Designing a minibinder against a PIN domain protein from Cytophagales

The surface covered by the binder consisted of one face of a helix and the neighboring strands and loops, including both ends of the target chain. The target was a predicted nucleic acid-binding protein from Cytophagales containing a PIN domain, and the binder had 65 residues. All structures and effects on binding were computed, not measured.

Target sequence: MTTNFALETNVLLYLYDSSDQAKRHVSESIIALNPIISTQVVSEFINVTKRLMKLPKKEVLFKCNRVFDRCQIVSVDQDILDHSYYILKKYDFQIFDSIIISSTLAAGCNTLYSEDLQHNQLIEGKLNIINPFLQPQ

Starting binder: RNKLSSLDKQQKRAREYILKLARKFKEDGGTAEEFREEYSPVLPFFARNFGMDVKELKELVKKGD

Structure prediction before any mutation:
């Protein structure tokens, strides 16, 4: 089943290291619906998990794969890297964010969940950046 | 068109997830009200992000016996 929403790395990290139970529950809810993540996010998540968990590499990869099993992974290829330069120039995102946004657009998503990027920013008339942790209260 | 069908499928999966979560919570001795307090952002998240009715989701949690 193909979803139309994606995550950036920090949203995944709340599954493990959230000091806020509310944010962990939101991240768990998103994962339950099989979000899209790029191979850029995969690499970042493994790297941060490795530093935070201080576990043997076999255990780190095993734990990360249990998260990835619930996601739909999309590859960063040459076309995406080329397009990320356009995104970088137009929107002035950081490099890795530009790659993630380009991957997300290429996957046909209409939503990218991110805490750090600007909430409700519309990219290319197609992709809305949403902070999933904002409370409507 | 395909977007509407995809949204319907996502809403169905969200209901199934919410129901499963509420049933597990009740099996552990919790009430529906305690579930909503413990998991307070979950129903609003699905309502806001997937166009679901919070009242319907609250009723779903009560029926999750």
């Amino acid at each position: 089943m193909t979803t139309n929403f994606a995550l950036e790395t920090n949203v995944l990290l709340y599954l493990y290291d959230s000091s806020d139970q509310a944010k962990r529950h939101v991240s768990e809810s998103i994962i339950a619906l099989n979000p899209i993540i790029s191979t850029q996010v995969v690499s970042e998540f493994i790297n941060v998990t490795k530093r935070l968990m201080k576990l043997p590499k076999k255990e780190v990869l095993f734990k990360c794969n249990r998260v990835f099993d619930r996601c739909q992974i999309v590859s960063v290829d040459q076309d995406i890297l080329d397009h990320s330069y356009y995104i970088l120039k137009k929107y002035d995102f950081q490099i890795f964010d530009s790659i993630i946004i380009s991957s997300t657009l290429a996957a046909g998503c209409n939503t990218l969940y991110s805490e750090d990027l600007q909430h409700n920013q519309l990219i290319e008339g197609k992709l809305n950046i949403i902070n999933p942790f904002l409370q409507p209260q | 068109r395909n977007k509407l069908s995809s949204l319907d499928k996502q809403q169905k999966r969200a209901r199934e997830y919410i129901l499963k979560l509420a049933r597990k919570f009740k099996e552990d001795g919790g009430t529906a009200e305690e579930f909503r307090e413990e998991y307070s952002p979950v129903l609003p998240f699905f309502a806001r992000n997937f166009g679901m009715d919070v009242k319907e989701l609250k009723e779903l949690v009560k029926k999750g016996d």

Initially, the binder's first helix set Arg13 against target Leu33 and Asn34. Its second laid Phe45, Phe46 and Phe50 over a largely nonpolar patch that included target Phe5, Val26, Ile30, Leu33 and Tyr113. Each trial mutated the best binder so far, called the parent.

Trial 1. Once phenylalanine was put in place of Ser5, the binder was predicted to grip the target more tightly than the parent did. The serine, in the N-terminal loop, had made no lasting contact. The new residue formed backbone hydrogen bonds with target Thr3 and Asn4, while binder Asn2, Lys3 and Leu4 also engaged the target. The gain therefore seemed to come from settling the loop, more than from packing the ring. The mutation was kept.

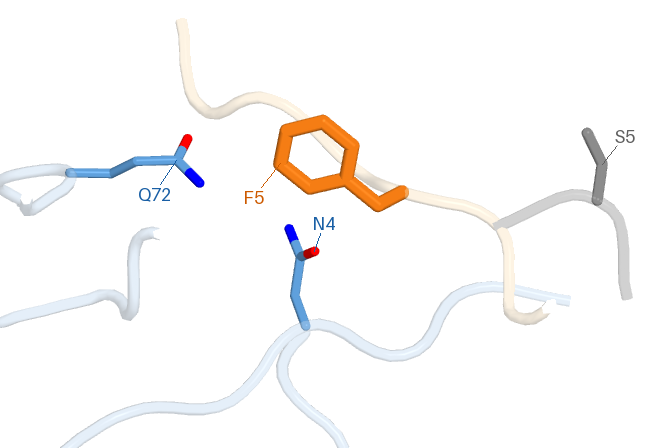
Phenylalanine in place of Ser5 near target Asn4 and Gln72, with the old binder laid onto the new pose (old side chain gray, new orange, target blue). In every panel, a dashed line is a polar contact in that particular model; the discussion ignores those that don't recur across predictions.

Trial 2. It seemed from the prediction that tyrosine in place of Asn2, with tryptophan in place of Leu7, left affinity much lower. Tyr2 extended the asparagine's contact with target Ile36 to Gln72, Val74 and Ala107. Trp7, in the first helix, still lay against target Thr3 but traded packing on Met1 for a backbone hydrogen bond. These contacts did not explain the loss, and the parent was retained.

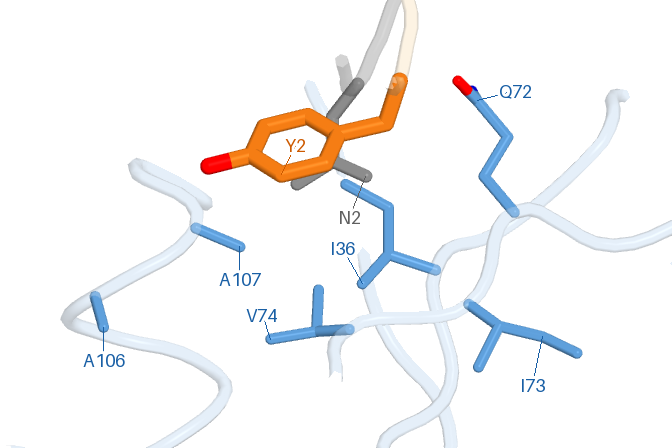
Tyrosine in place of Asn2, with target Ile36, Gln72, Val74 and Ala107.

Trial 3. Glutamate in place of Gln10 and aspartate in place of Arg48 left the binder's modelled hold far looser, with no reliable placement on the target. Gln10 had only grazed the target, but Arg48, in the second helix, had hydrogen-bonded to the backbone of target Leu134 and rested on Pro136. A short acid could not donate that bond, which may have contributed.

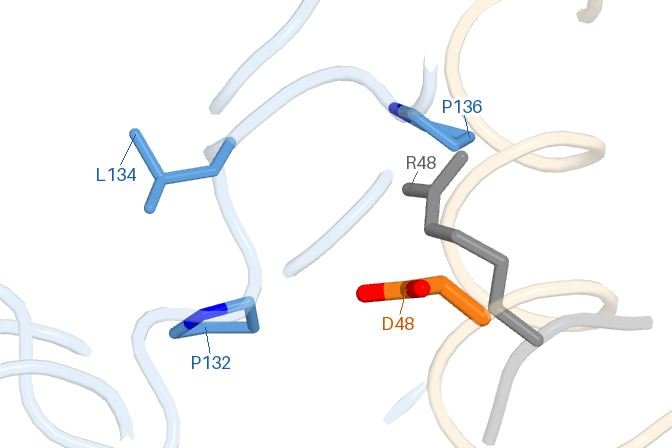
Aspartate in place of Arg48, with target Pro132, Leu134 and Pro136.

Trial 4. Following the introduction of valine in place of Arg13, serine in place of Tyr39 and glutamate in place of Pro41, predicted binding was sharply reduced, and the pose became uncertain. Arg13 had hydrogen-bonded to target Leu33 and Asn34, Tyr39 had covered target His25, and Pro41 had met target Ala22 and Val26. Lost bonds, a lost ring or a charge beside nonpolar residues could each have been responsible.

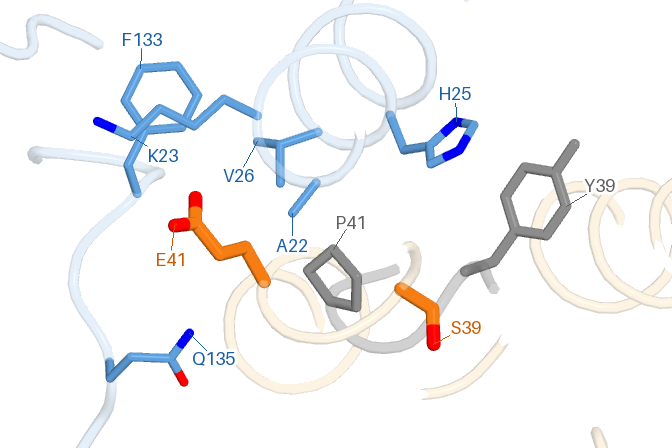
Glutamate in place of Pro41 and serine in place of Tyr39, with target Ala22, His25 and Val26.

Trial 5. Of the parent and a variant with tyrosine in place of Phe46, the parent was predicted to be much the better binder. Both rings lay on target Ser29 and Leu33, but binder Pro41 lost target Val26 and binder Phe45 lost target Ser29. The added hydroxyl may have been hard to accommodate without disturbing the second helix.

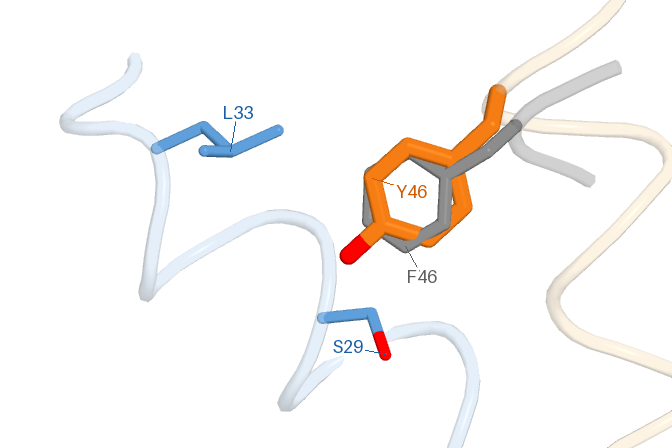
Tyrosine in place of Phe46, with target Ser29 and Leu33.

Trial 6. Relative to the parent, glutamine in place of Asn49 made a far poorer predicted binder. Both amides packed against target Tyr113 and hydrogen-bonded to it, yet binder Asn2 and Phe45 lost contacts with target Ile36 and Ser29, respectively. Perhaps the longer side chain kept its bond only by nudging the binder.

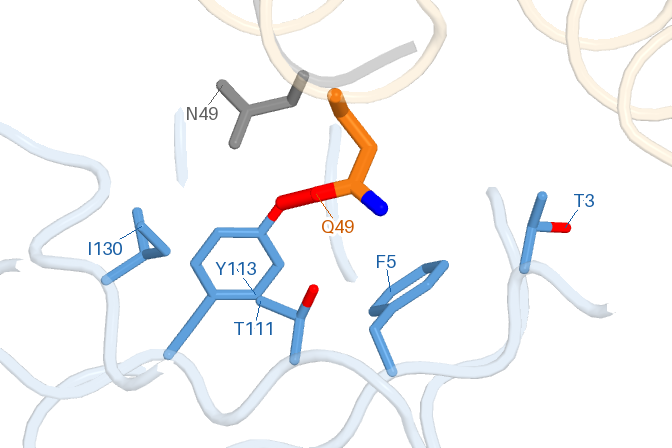
Glutamine in place of Asn49, with target Phe5, Tyr113 and Ile130.

Trial 7. With phenylalanine in place of Leu4, aspartate in place of Phe45 and isoleucine in place of Arg48, the binder was expected to grip far more loosely, and no dependable pose emerged. Leu4 had touched target Thr2 and Asn4, and Arg48 had bonded to target Leu134. Phe45 had spanned target Val26, Ser29, Ile30 and Tyr113, so a charge there was a plausible, though unisolated, cause.

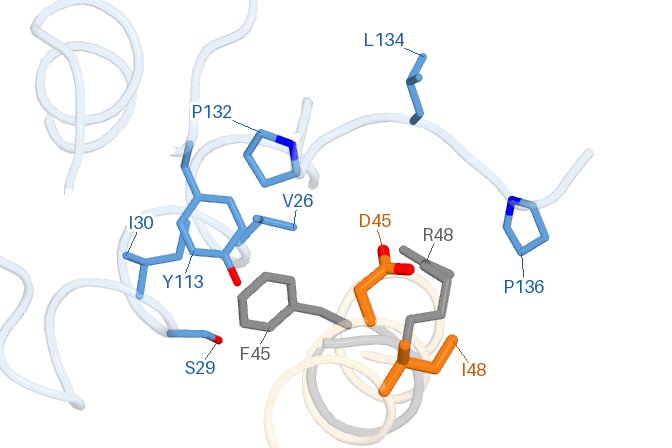
Aspartate in place of Phe45 and isoleucine in place of Arg48, laid onto the earlier pose, with target Val26, Ile30, Tyr113 and Leu134.

Trial 8. Leucine in place of Gln10, leucine in place of Phe46 and aspartate in place of Asn49 appeared to leave computed affinity much lower. Leu10 gained packing on target Thr3 and Phe5, and Asp49 preserved the bond to target Tyr113. However, Leu46 scarcely reached target Leu33, which binder Arg13 also released. Poorer coverage of that leucine may have mattered, as may the new charge.

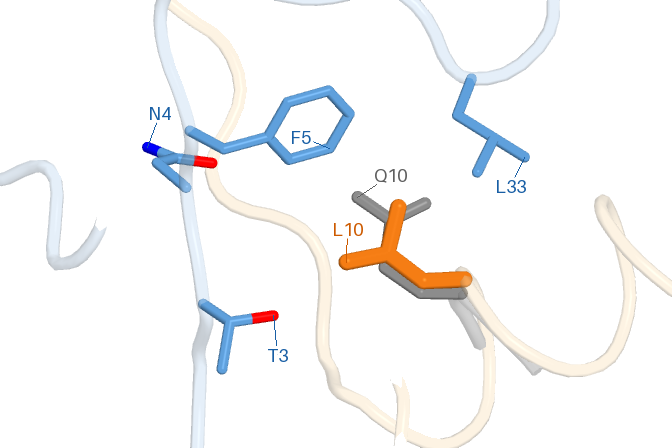
Leucine in place of Gln10, with target Thr3, Phe5 and Leu33.

Trial 9. Leucine in place of Asn49 left the predicted hold far looser, and the binder could not be placed with confidence. Leucine resembles asparagine in shape but cannot hydrogen-bond through its side chain to target Tyr113. Together with the glutamine result, this suggested that both polarity and length mattered.

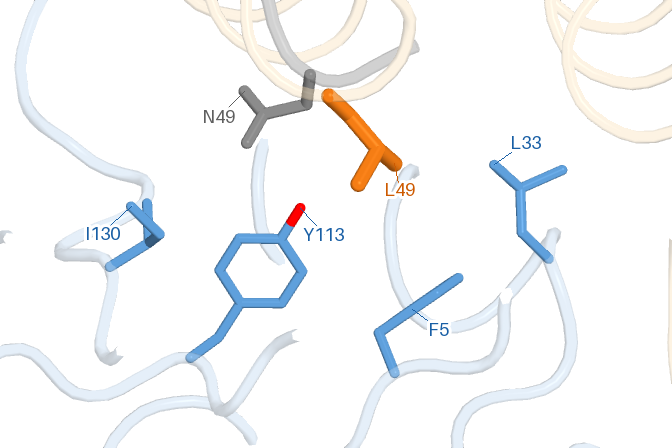
Leucine in place of Asn49, with target Phe5, Leu33 and Tyr113.

Trial 10. With histidine in place of Asn2 and phenylalanine in place of Leu4, predicted binding was enhanced. His2 kept target Ile36 and added Val74 and Ala107, while Phe4 kept target Thr2 and Asn4 and added Gly108. The rings probably gave the loop a broader footing, although their contributions were not separated and Tyr2 had made similar contacts in a weaker variant. Both were carried forward.

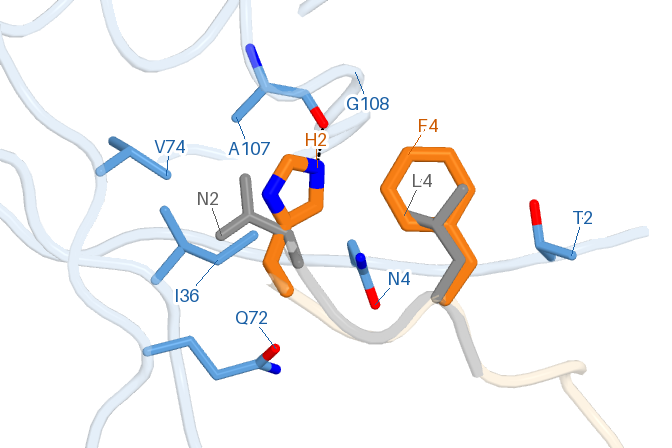
Histidine in place of Asn2 and phenylalanine in place of Leu4, with target Asn4, Ile36, Val74, Ala107 and Gly108.

Trial 11. Between the new parent and its variant with glutamine in place of Asn49, the prediction strongly favored the parent. Gln49 kept the bond to target Tyr113 and also reached target Phe5, but binder Phe45 left target Val26. Again, the extra length seemed to disturb nearby packing.

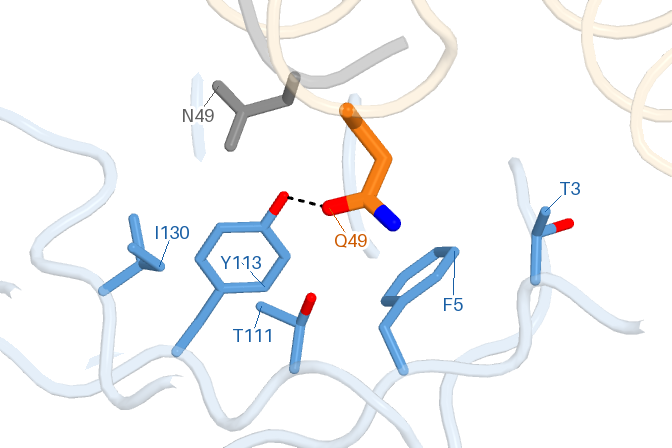
Glutamine in place of Asn49, with target Thr3, Phe5 and Tyr113.

Trial 12. Compared with the parent, tyrosine in place of Phe46 gave a much poorer modelled binder. The ring stayed on target Ser29 and Leu33, while binder Pro41 and Phe45 both lost target Val26. As in trial 5, the hydroxyl's cost appeared to fall on its neighbors.

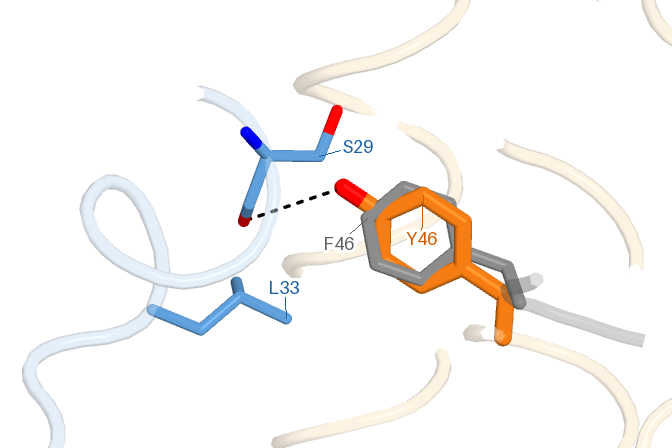
Tyrosine in place of Phe46, beside target Ser29 and Leu33.

Trial 13. Once it carried leucine in place of Arg1, histidine in place of Tyr39 and isoleucine in place of Phe45, the binder was predicted to grip far more loosely, with no credible pose. Arg1 had only brushed target Gln72, and Tyr39 had lain on target His25. Phe45 had reached from target Val26 to Tyr113 and Pro132, a span isoleucine probably could not fill, although that mutation was not tested alone.

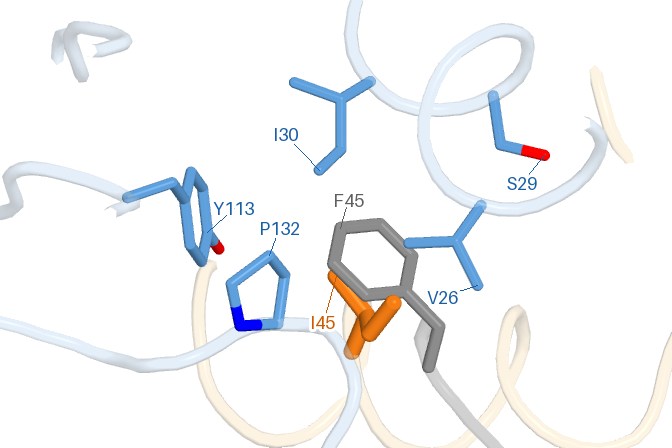
Isoleucine in place of Phe45, with target Val26, Ile30, Tyr113 and Pro132.

Trial 14. It seemed that lysine in place of Arg13 left predicted affinity lower. Lysine still packed on target Leu33 and bonded to Asn34, but lost the hydrogen bond to the Leu33 backbone. Arginine's broad guanidinium group could apparently serve both partners where a single amino group could not.

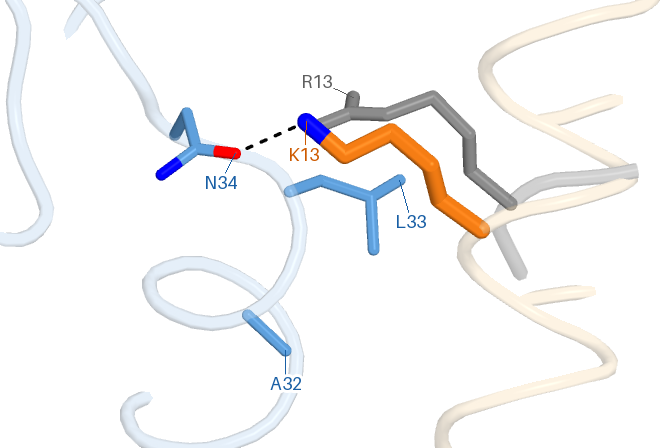
Lysine in place of Arg13, with target Ala32, Leu33 and Asn34.

Trial 15. Glycine in place of Ser6 left the computed hold much looser. The serine had only skimmed target Met1, Thr2 and Thr3, and glycine made no stable contact. Yet the pose shifted, with binder His2 losing target Ile36 and Val74 and binder Lys3 losing target Gln72. Glycine's flexibility may have unsettled the junction of loop and helix.

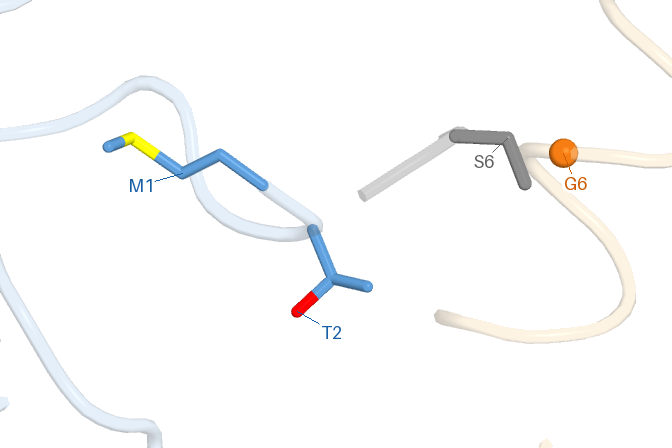
Glycine in place of Ser6, with target Met1 and Thr2.

Trial 16. After the introduction of methionine in place of Phe5, isoleucine in place of Val42 and arginine in place of Phe50, predicted binding fell steeply, and no trustworthy pose remained. Binder Phe5 had paired backbones with target Thr3, and Val42 had touched target His25. Phe50 had covered target Phe5 and Leu33, an unpromising setting for a charge, though any of the mutations could have contributed.

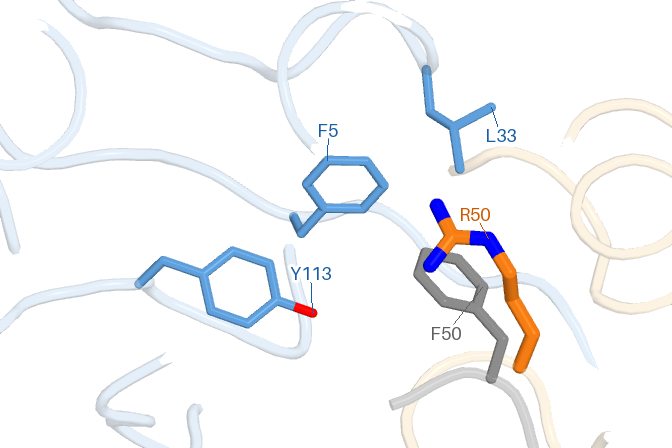
Arginine in place of Phe50, laid onto the earlier pose, with target Phe5, Leu33 and Tyr113.

Trial 17. Of the parent and a variant with glutamate in place of Lys9, threonine in place of Gln10 and asparagine in place of Pro44, the variant was the better predicted binder. Neither residue at position 9 made steady contact. Thr10 packed on and hydrogen-bonded to target Thr3, which glutamine had merely grazed. Asn44 kept proline's contact with target Pro136 and added a bond to Gln135. Either new bond may have helped, and all three mutations were kept.

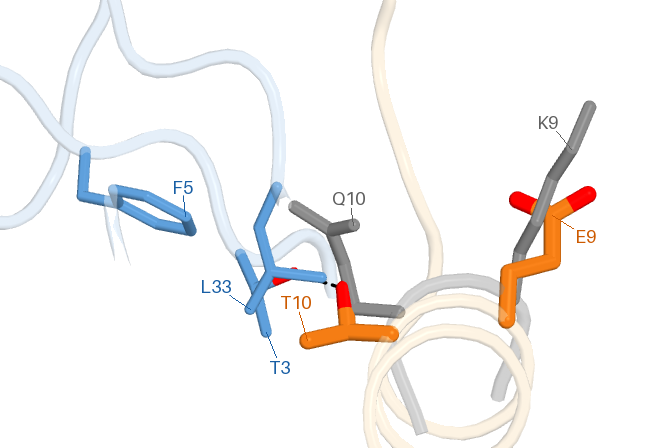
Threonine in place of Gln10 and glutamate in place of Lys9, with target Thr3, Phe5 and Leu33.

Trial 18. Relative to this parent, lysine in place of Arg13 made a poorer predicted binder. The bond to target Asn34 survived and the bond to the Leu33 backbone disappeared, supporting the interpretation of trial 14.

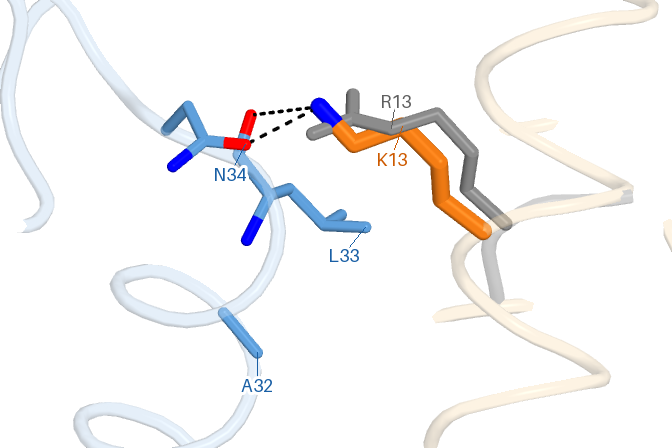
Lysine in place of Arg13, beside target Leu33 and Asn34.

Trial 19. With threonine in place of Ser6, lysine in place of Arg13 and glutamine in place of Arg48, the binder was expected to grip more loosely than the parent. Thr6, like serine, lightly touched the target's N-terminus. Lys13 again lacked the backbone bond to target Leu33, and Gln48 lost that to target Leu134. Since lysine alone had lowered predicted affinity, the effects of the other mutations remained unclear.

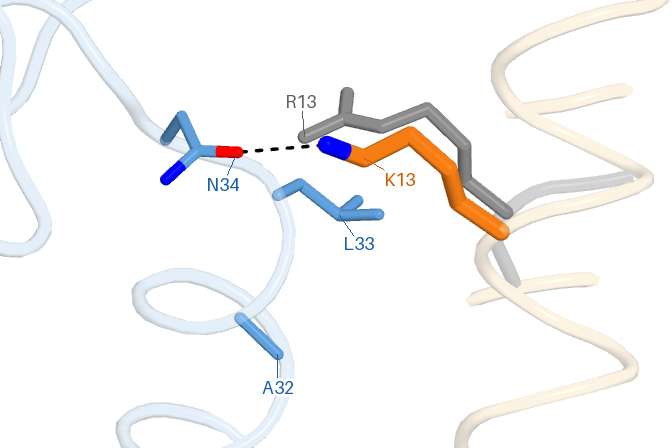
Lysine in place of Arg13, near target Ala32, Leu33 and Asn34.

The best design came from trial 17 and combined His2, Phe4, Phe5, Glu9, Thr10 and Asn44. It was predicted to bind far better than the starting binder, with a confidently modelled interface.

Final binder: RHKFFSLDETQKRAREYILKLARKFKEDGGTAEEFREEYSPVLNFFARNFGMDVKELKELVKKGD

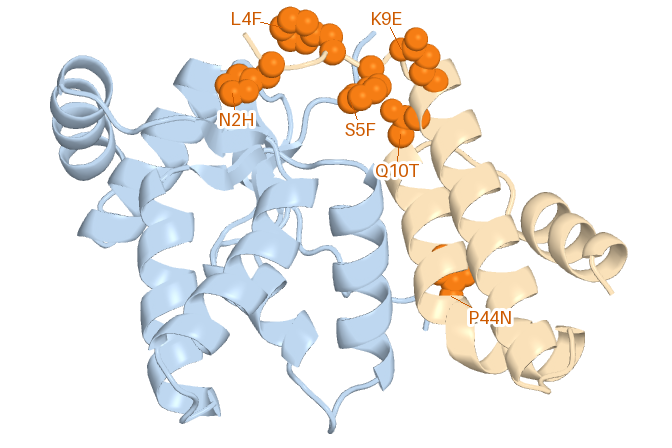
The final complex, with the target pale blue, the binder pale orange and side chains that differ from the start as orange spheres.

The predictions favored a binder with phenylalanines at positions 45, 46 and 50 over the target's nonpolar patch, with the most direct evidence at 46. Around them, they favored Asn49 against target Tyr113 and Arg13 bridging target Leu33 and Asn34, and possibly Arg48 at the target Leu134 backbone. They also favored an N-terminal loop anchored by Phe5, the pairing of His2 with Phe4, and, as part of a joint change, small polar residues at 10 and 44 bonding to target Thr3 and Gln135. They disfavored glycine at 6, lysine at 13, tyrosine at 46, glutamine or leucine at 49, and combinations that put a charge on the nonpolar patch or shrank the rings covering it.